# Redesigning a nanobody against trigger factor ribosome-binding bacterial domain-containing protein

Target sequence: MIDIEFKLNGRKVRPNDIANELERAMLKQVQDNIAEKLRGIRDPETGEAPKVTVKGRGLNDLSFEVSGSEALVAEVKRRLS

Starting nanobody, numbered sequentially along the chain: QVQLVESGGGLVQPGRSLRLSCAASGYTISGNISAWYRQAPGKQRELVASIFTNGGAAYADSVKGRFTISRDNGKNTVYLQMNSLKPEDTAVYYCNVNFGKRWGQGTQVTVSS

The predicted pose of the binder on its target:
Amino acid sequence: MIDIEFKLNGRKVRPNDIANELERAMLKQVQDNIAEKLRGIRDPETGEAPKVTVKGRGLNDLSFEVSGSEALVAEVKRRLS
Amino acid sequence: QVQLVESGGGLVQPGRSLRLSCAASGYTISGNISAWYRQAPGKQRELVASIFTNGGAAYADSVKGRFTISRDNGKNTVYLQMNSLKPEDTAVYYCNVNFGKRWGQGTQVTVSS
């Protein structure tokens, strides 16, 4: 299972912790979309699924970071482009 | 080359309607989350509506019942139907695809008597 973490304004958040209905729905869909795009991918060095951190100041400037081997990072960036 | 082009903005009286279009080229909108944002002068950009890959949609409370987001995958285009426009809807409207990855240049909507 892919590990997707959100950091908004430097704070870890979970979509279910967001009070605003639109923002919560959007983050849940971002989470699902990333999971779909990265389905089945594994780090060729460790065999583990990617860990992705989605960060930004809010929904209008989201970016992502991924940790792992260079090969994994490159593949994740390609799939999420 | 990727390009998102918004169109359909303009100056209208309160109570009227506009339909915004966002046509994508070099990038497929199916399989991606699409959204409309807006930014009024001196204000922060805000999410207005989003359409998800499964066709579901979500809206800001300020536009529910008046605005409808839709997508035509065959034309690779996202739409925003804006009914019952109010002066507070005045803003530059931006199309966004892939949750912040792809942005258009914006189209001005001005609602004024």

All structures and outcomes here are computed predictions, not laboratory measurements.

## Round 1: N32L

How does the N32L variant fare against the target? It is predicted to fare far worse than the starting design. The binder's Asn32, in CDR1, hydrogen-bonds to target Lys37. Leucine's side chain cannot make that bond, which may be why no reliable bound arrangement emerges.

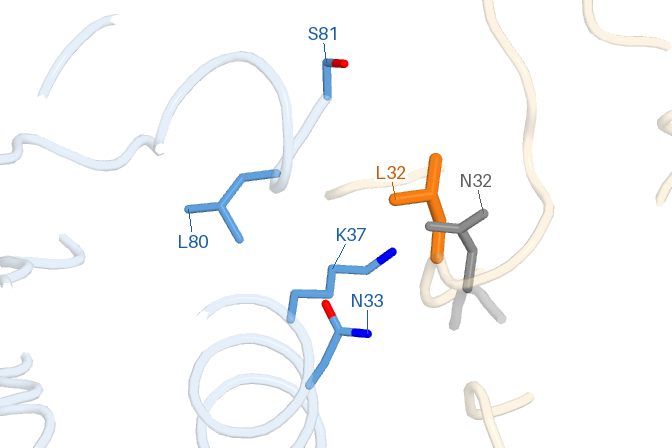
N32L near target Asn33 and Lys37, with the old side chain gray, the new one orange and target residues blue. Here and below, any dashes link polar atoms that lie close in one sampled model; some don't hold up in repeat predictions, and the text doesn't count them.

## Round 2: F52A

Any binding penalty from F52A? None; the prediction is a gain, making this the running best. In CDR2, Phe52 lies against the target's helical Ala25, Met26 and Gln29. Alanine keeps only Gln29, but binder Ser50 now hydrogen-bonds to that glutamine. The ring may have obstructed a closer fit.

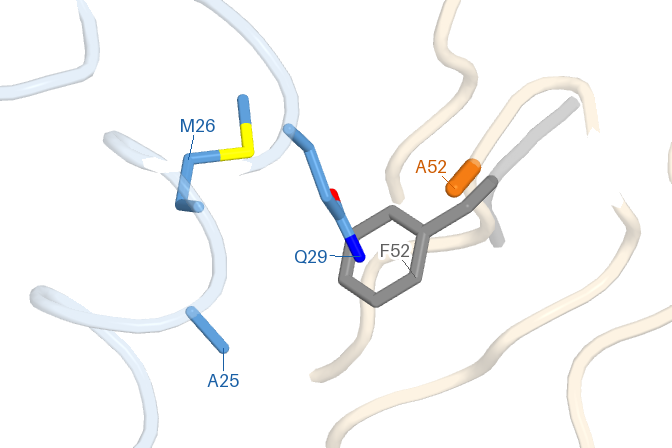
F52A beside target Ala25, Met26 and Gln29.

## Round 3: Y27V

Does Y27V improve recognition of the target? Yes, predicted recognition improves, and the change is kept. Tyr27 in CDR1 rests on target Ser81 and hydrogen-bonds to its backbone, whereas valine makes no lasting contact. Binder Lys101 gains target Asp61, but Ile33 loses target Met26 and Asn98 loses its bond to Ser81. These contacts do not explain the gain.

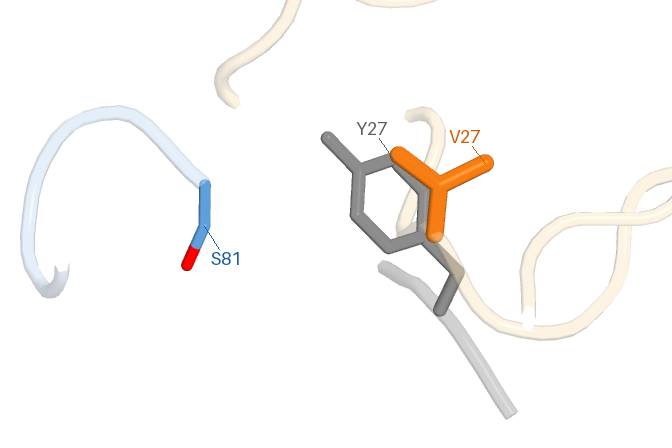
Y27V with target Ser81.

## Round 4: S50P/A52V/T53L

If S50P/A52V/T53L were made, would binding suffer? Yes, badly: the prediction cannot place the binder with any certainty. In the running best, these CDR2 residues touch target Met26 and Gln29, with hydrogen bonds from Ser50 to Gln29 and Thr53 to Glu36. Removing both hydroxyls while adding bulk plausibly spoils the fit, though no single change can be blamed.

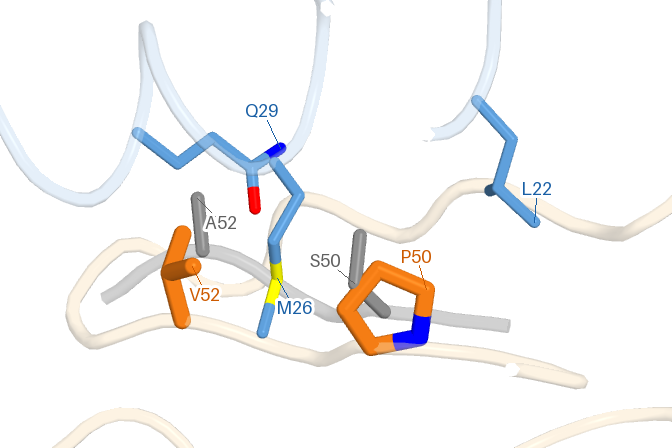
S50P and A52V near target Leu22, Met26 and Gln29.

## Round 5: K101L

Does K101L improve complementarity at the interface? No, modelled binding worsens. Lys101 in CDR3 lies against target Asp61, while leucine only grazes Leu62, Phe64 and Leu80. Binder Ile33 and Tyr37 pick up packing elsewhere, but a greasy side chain seems poorly suited to this polar loop edge.

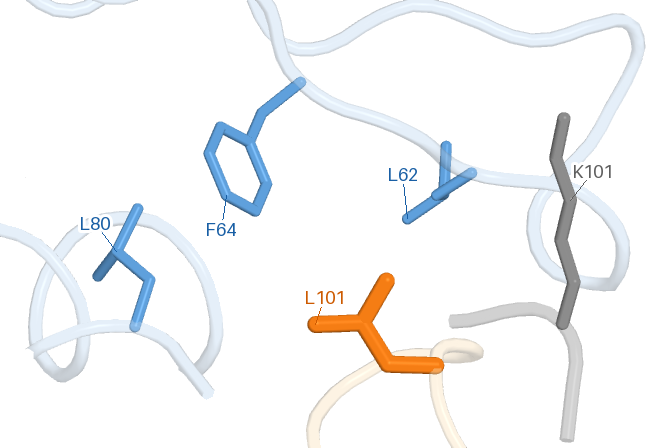
K101L near target Leu62, Phe64 and Leu80, with the old binder laid onto the new pose.

## Round 6: F99Y

Would the F99Y variant bind less well than the running best? Yes, far less well in the prediction. Phe99 in CDR3 nestles among target Val30, Ile34 and Leu62. Tyrosine trades Ile34 for Phe64 and hydrogen-bonds to target Asn33, while binder Asn98 loses its bond to Leu80 and Lys101 leaves target Asp61. Accommodating a hydroxyl in this hydrophobic patch probably displaces the loop.

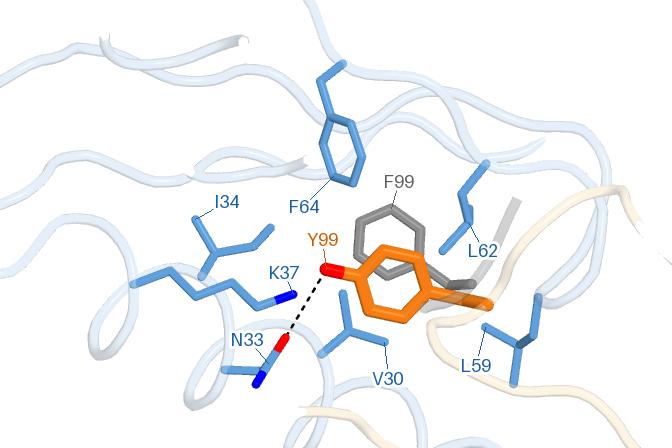
F99Y among target Val30, Asn33, Ile34, Leu62 and Phe64.

## Round 7: K101D

How does K101D compare with the running best? Its predicted binding is about equal, so lysine stays. Aspartate gives up target Asp61 and just brushes Leu62, while binder Tyr37 gains target Leu59 and the backbone of Arg45 bonds to target Asn60. Since reversal is tolerated and leucine is not, polarity may matter more here than charge.

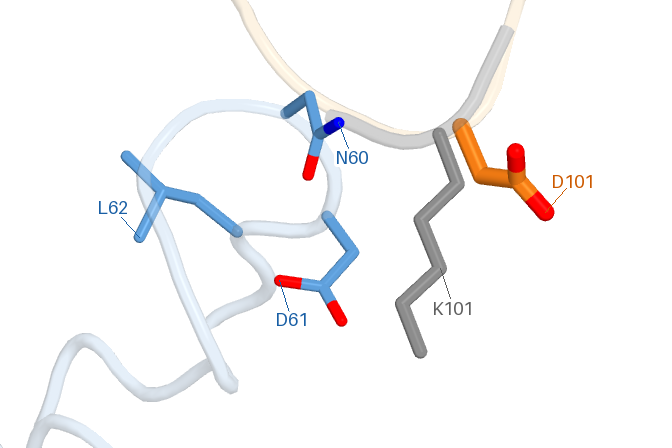
K101D beside target Asn60, Asp61 and Leu62.

## Round 8: I33L

Is there a binding cost to I33L? Yes, a penalty is predicted. The binder's Ile33, in CDR1, fits against target Gln29, Val30 and Asn33; leucine loses Asn33. The two side chains are equal in size, so isoleucine's branch near the backbone probably suits this helix better.

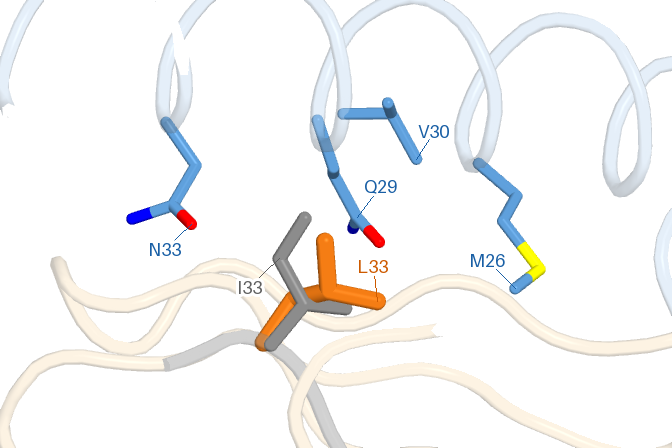
I33L against target Met26, Gln29, Val30 and Asn33.

## Round 9: Y59F

Does Y59F help the binder recognize the target? No; predicted recognition is essentially unaffected, and tyrosine remains. Either ring at this CDR2 position only skims target Leu22, so the hydroxyl appears to contribute little.

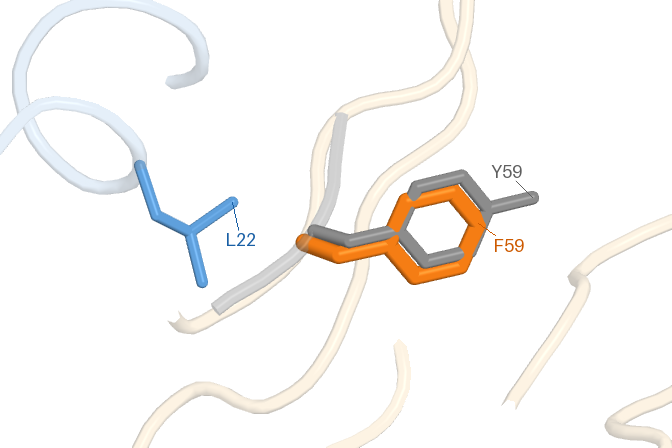
Y59F near target Leu22.

## Round 10: T53S

Would binding suffer with T53S? No, it is expected to hold roughly steady, and threonine stays. Thr53 in CDR2 hydrogen-bonds to target Glu36, whereas serine makes only glancing contact with Asn33 and Glu36. That bond looks dispensable, so its loss alone is unlikely to explain round 4.

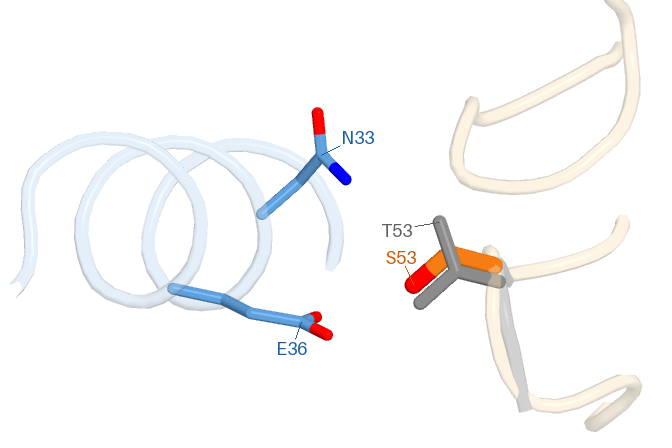
T53S near target Asn33 and Glu36.

## Round 11: I33Y

Does I33Y make the surfaces more complementary? No, computed binding falls sharply. Tyrosine keeps target Val30 and reaches Met26, but gives up Gln29 and Asn33. Binder Phe99 gains target Ser63 and Phe64, while Asn98 loses its bond to target Lys37. The large ring seems to push the interface out of register.

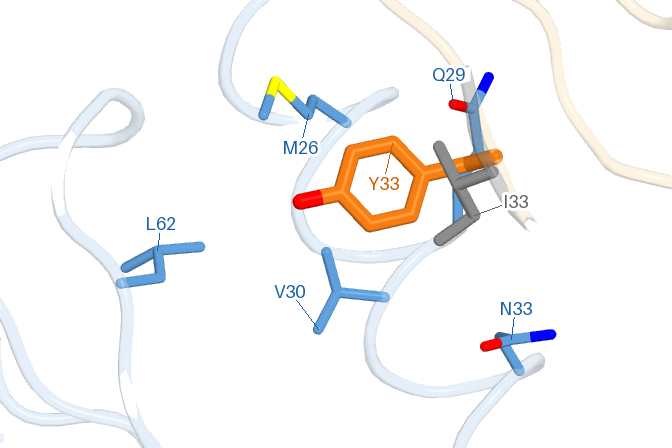
I33Y among target Met26, Gln29, Val30, Asn33 and Leu62.

## Round 12: N32Q

Would N32Q bind less well than the running best? Yes, much less well, according to the prediction. Glutamine still hydrogen-bonds to target Lys37, so the contacts leave the drop unexplained. With leucine also faring poorly, asparagine's particular length or its effect on CDR1's shape may matter.

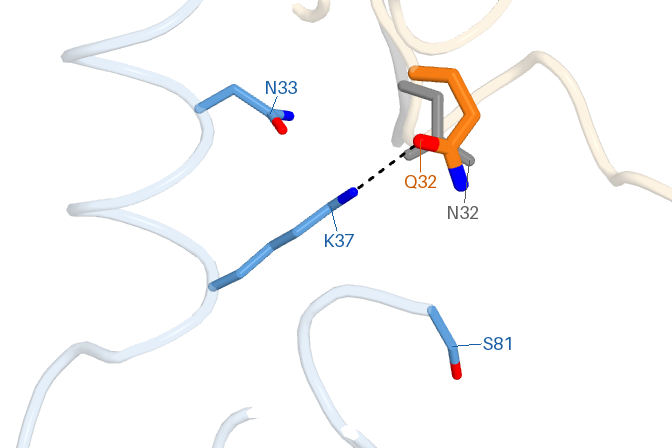
N32Q near target Asn33, Lys37 and Ser81.

## Round 13: A52G/G100L/K101S

How does A52G/G100L/K101S fare beside the running best? It is predicted to fare better, and all three changes carry forward.

In CDR3, Gly100 hardly meets target Asn60 and Leu62, but leucine gives target Phe64 a hydrophobic partner. Ser101 keeps lysine's contact with target Asp61, hydrogen-bonds to the backbone of Asn60 and pairs backbone to backbone with Leu62. In CDR2, glycine loosens alanine's contact with target Gln29, while the backbone of binder Gly56 bonds to that residue. Binder Ile33 also regains target Met26. Any of the changes could be responsible for the gain.

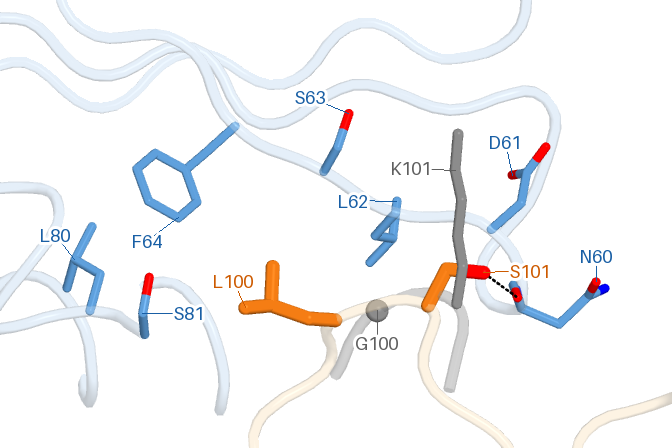
K101S and G100L beside target Asn60, Asp61, Leu62 and Phe64.

## Round 14: I33P/I51L/F99Y

Any penalty from I33P/I51L/F99Y? Yes, predicted binding weakens. Proline at binder position 33 loses target Met26 and Val30. Tyr99 abandons target Ile34 and Leu62 for Met26 and Gln29, hydrogen-bonding to the latter. Leu51 in CDR2, like isoleucine, scarcely reaches Gln29. New bonds from binder Ser101 and Trp103 to target Asp61 apparently cannot offset the disturbed packing, though the blame cannot be divided.

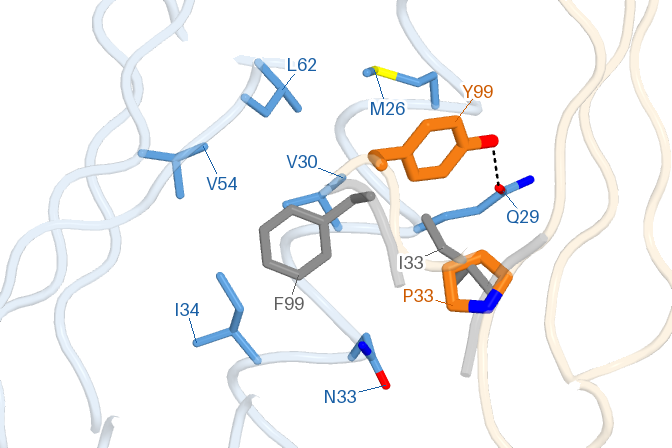
F99Y and I33P near target Met26, Gln29, Val30, Ile34 and Leu62.

## Round 15: R102Y

Does R102Y confer better recognition? No, modelled recognition worsens. Arg102 in CDR3 only brushes target Ser81, and tyrosine finds no stable partner. However, neighboring Ser101 loses its hold on target Asn60, Asp61 and Leu62, suggesting that position 102 matters by positioning the loop.

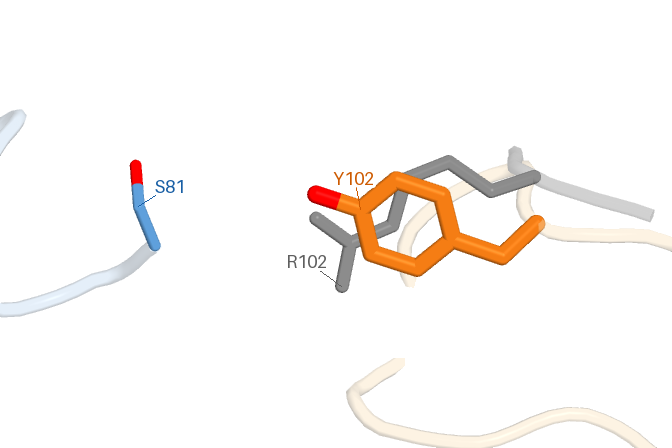
R102Y with target Ser81.

## Round 16: I33P

If I33P were made alone, would binding suffer? Yes, it is predicted to weaken even without its round 14 companions. Proline retains target Asn33 but loses Met26, Gln29 and Val30. Binder Gly31 switches its backbone bond from target Asn33 to Lys37, and Ser50 leaves Met26. Proline probably covers too little of the helix and may reshape CDR1.

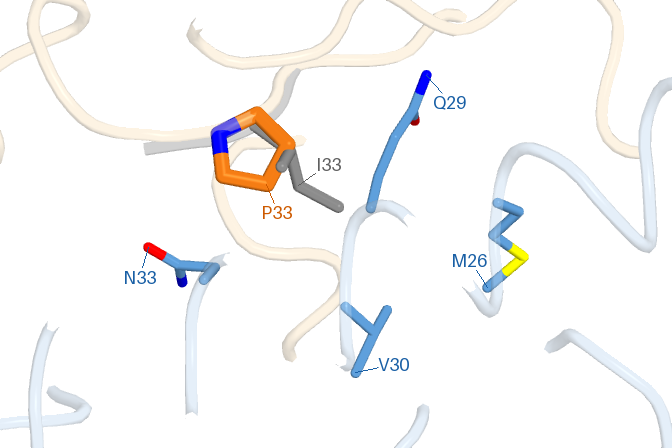
I33P beside target Met26, Gln29, Val30 and Asn33.

## Round 17: N32D/G52Y/F99V

Does N32D/G52Y/F99V improve the fit to the target? No, predicted binding is far worse, with no dependable complex. The changes alter Asn32, which bonds to target Lys37, restore a ring near target Gln29, and shrink the side chain covering target Val30, Ile34 and Leu62. Aspartate could in principle pair with lysine, but its effect cannot be separated from the others.

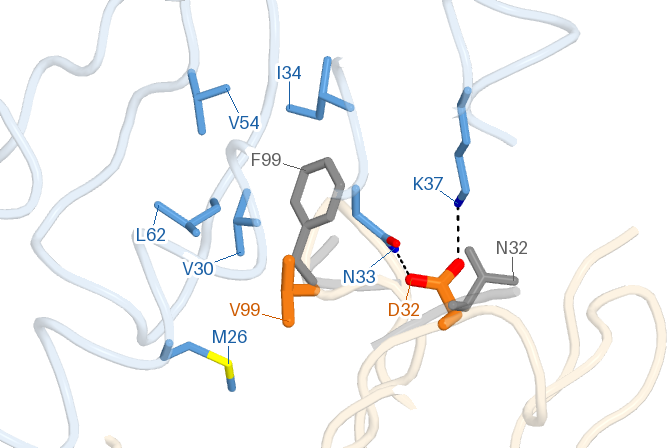
F99V and N32D near target Val30, Ile34, Lys37 and Leu62.

## What this target wants

The best design comes from round 13 and carries Y27V/F52G/G100L/K101S. It is predicted to bind far better than the start, with a confidently modelled interface.

Final sequence: QVQLVESGGGLVQPGRSLRLSCAASGVTISGNISAWYRQAPGKQRELVASIGTNGGAAYADSVKGRFTISRDNGKNTVYLQMNSLKPEDTAVYYCNVNFLSRWGQGTQVTVSS

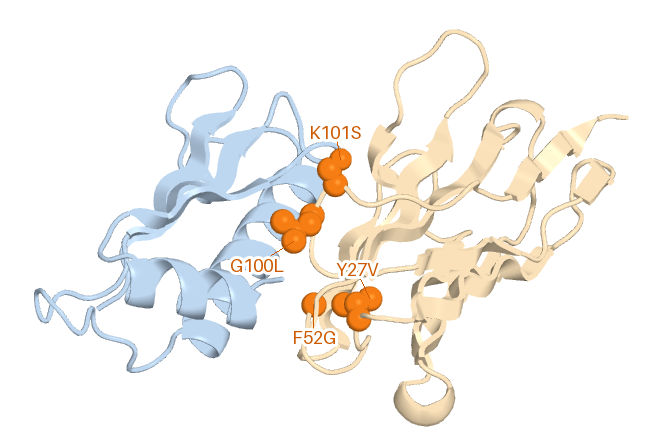
The final complex, with the target pale blue, the binder pale orange and side chains that differ from the start as orange spheres.

The predictions favor a precisely shaped hydrophobic center: binder Ile33 against the target helix around Met26 and Val30, and Phe99 against target Val30, Ile34 and Leu62. Alongside it, they favor asparagine at binder position 32, which joins Asn98 in bonding to target Lys37.

Near target Gln29, they favor a small residue at binder position 52, with Ser50 supplying a hydrogen bond. In CDR3, Leu100 on target Phe64 and Ser101 along the target's Asn60–Leu62 loop succeed as part of a combination, with Arg102 retained. Valine is preferred to tyrosine at binder position 27, while positions 53 and 59 tolerate conservative swaps. Framework contacts, including Tyr37 with target Leu59 and Lys64 with target Glu21, complete the interface but remain untested.

The predictions discourage replacing binder Asn32 or Ile33 even with close relatives, and disfavor a ring at 52, a hydroxyl on Phe99, leucine at 101 and tyrosine at 102.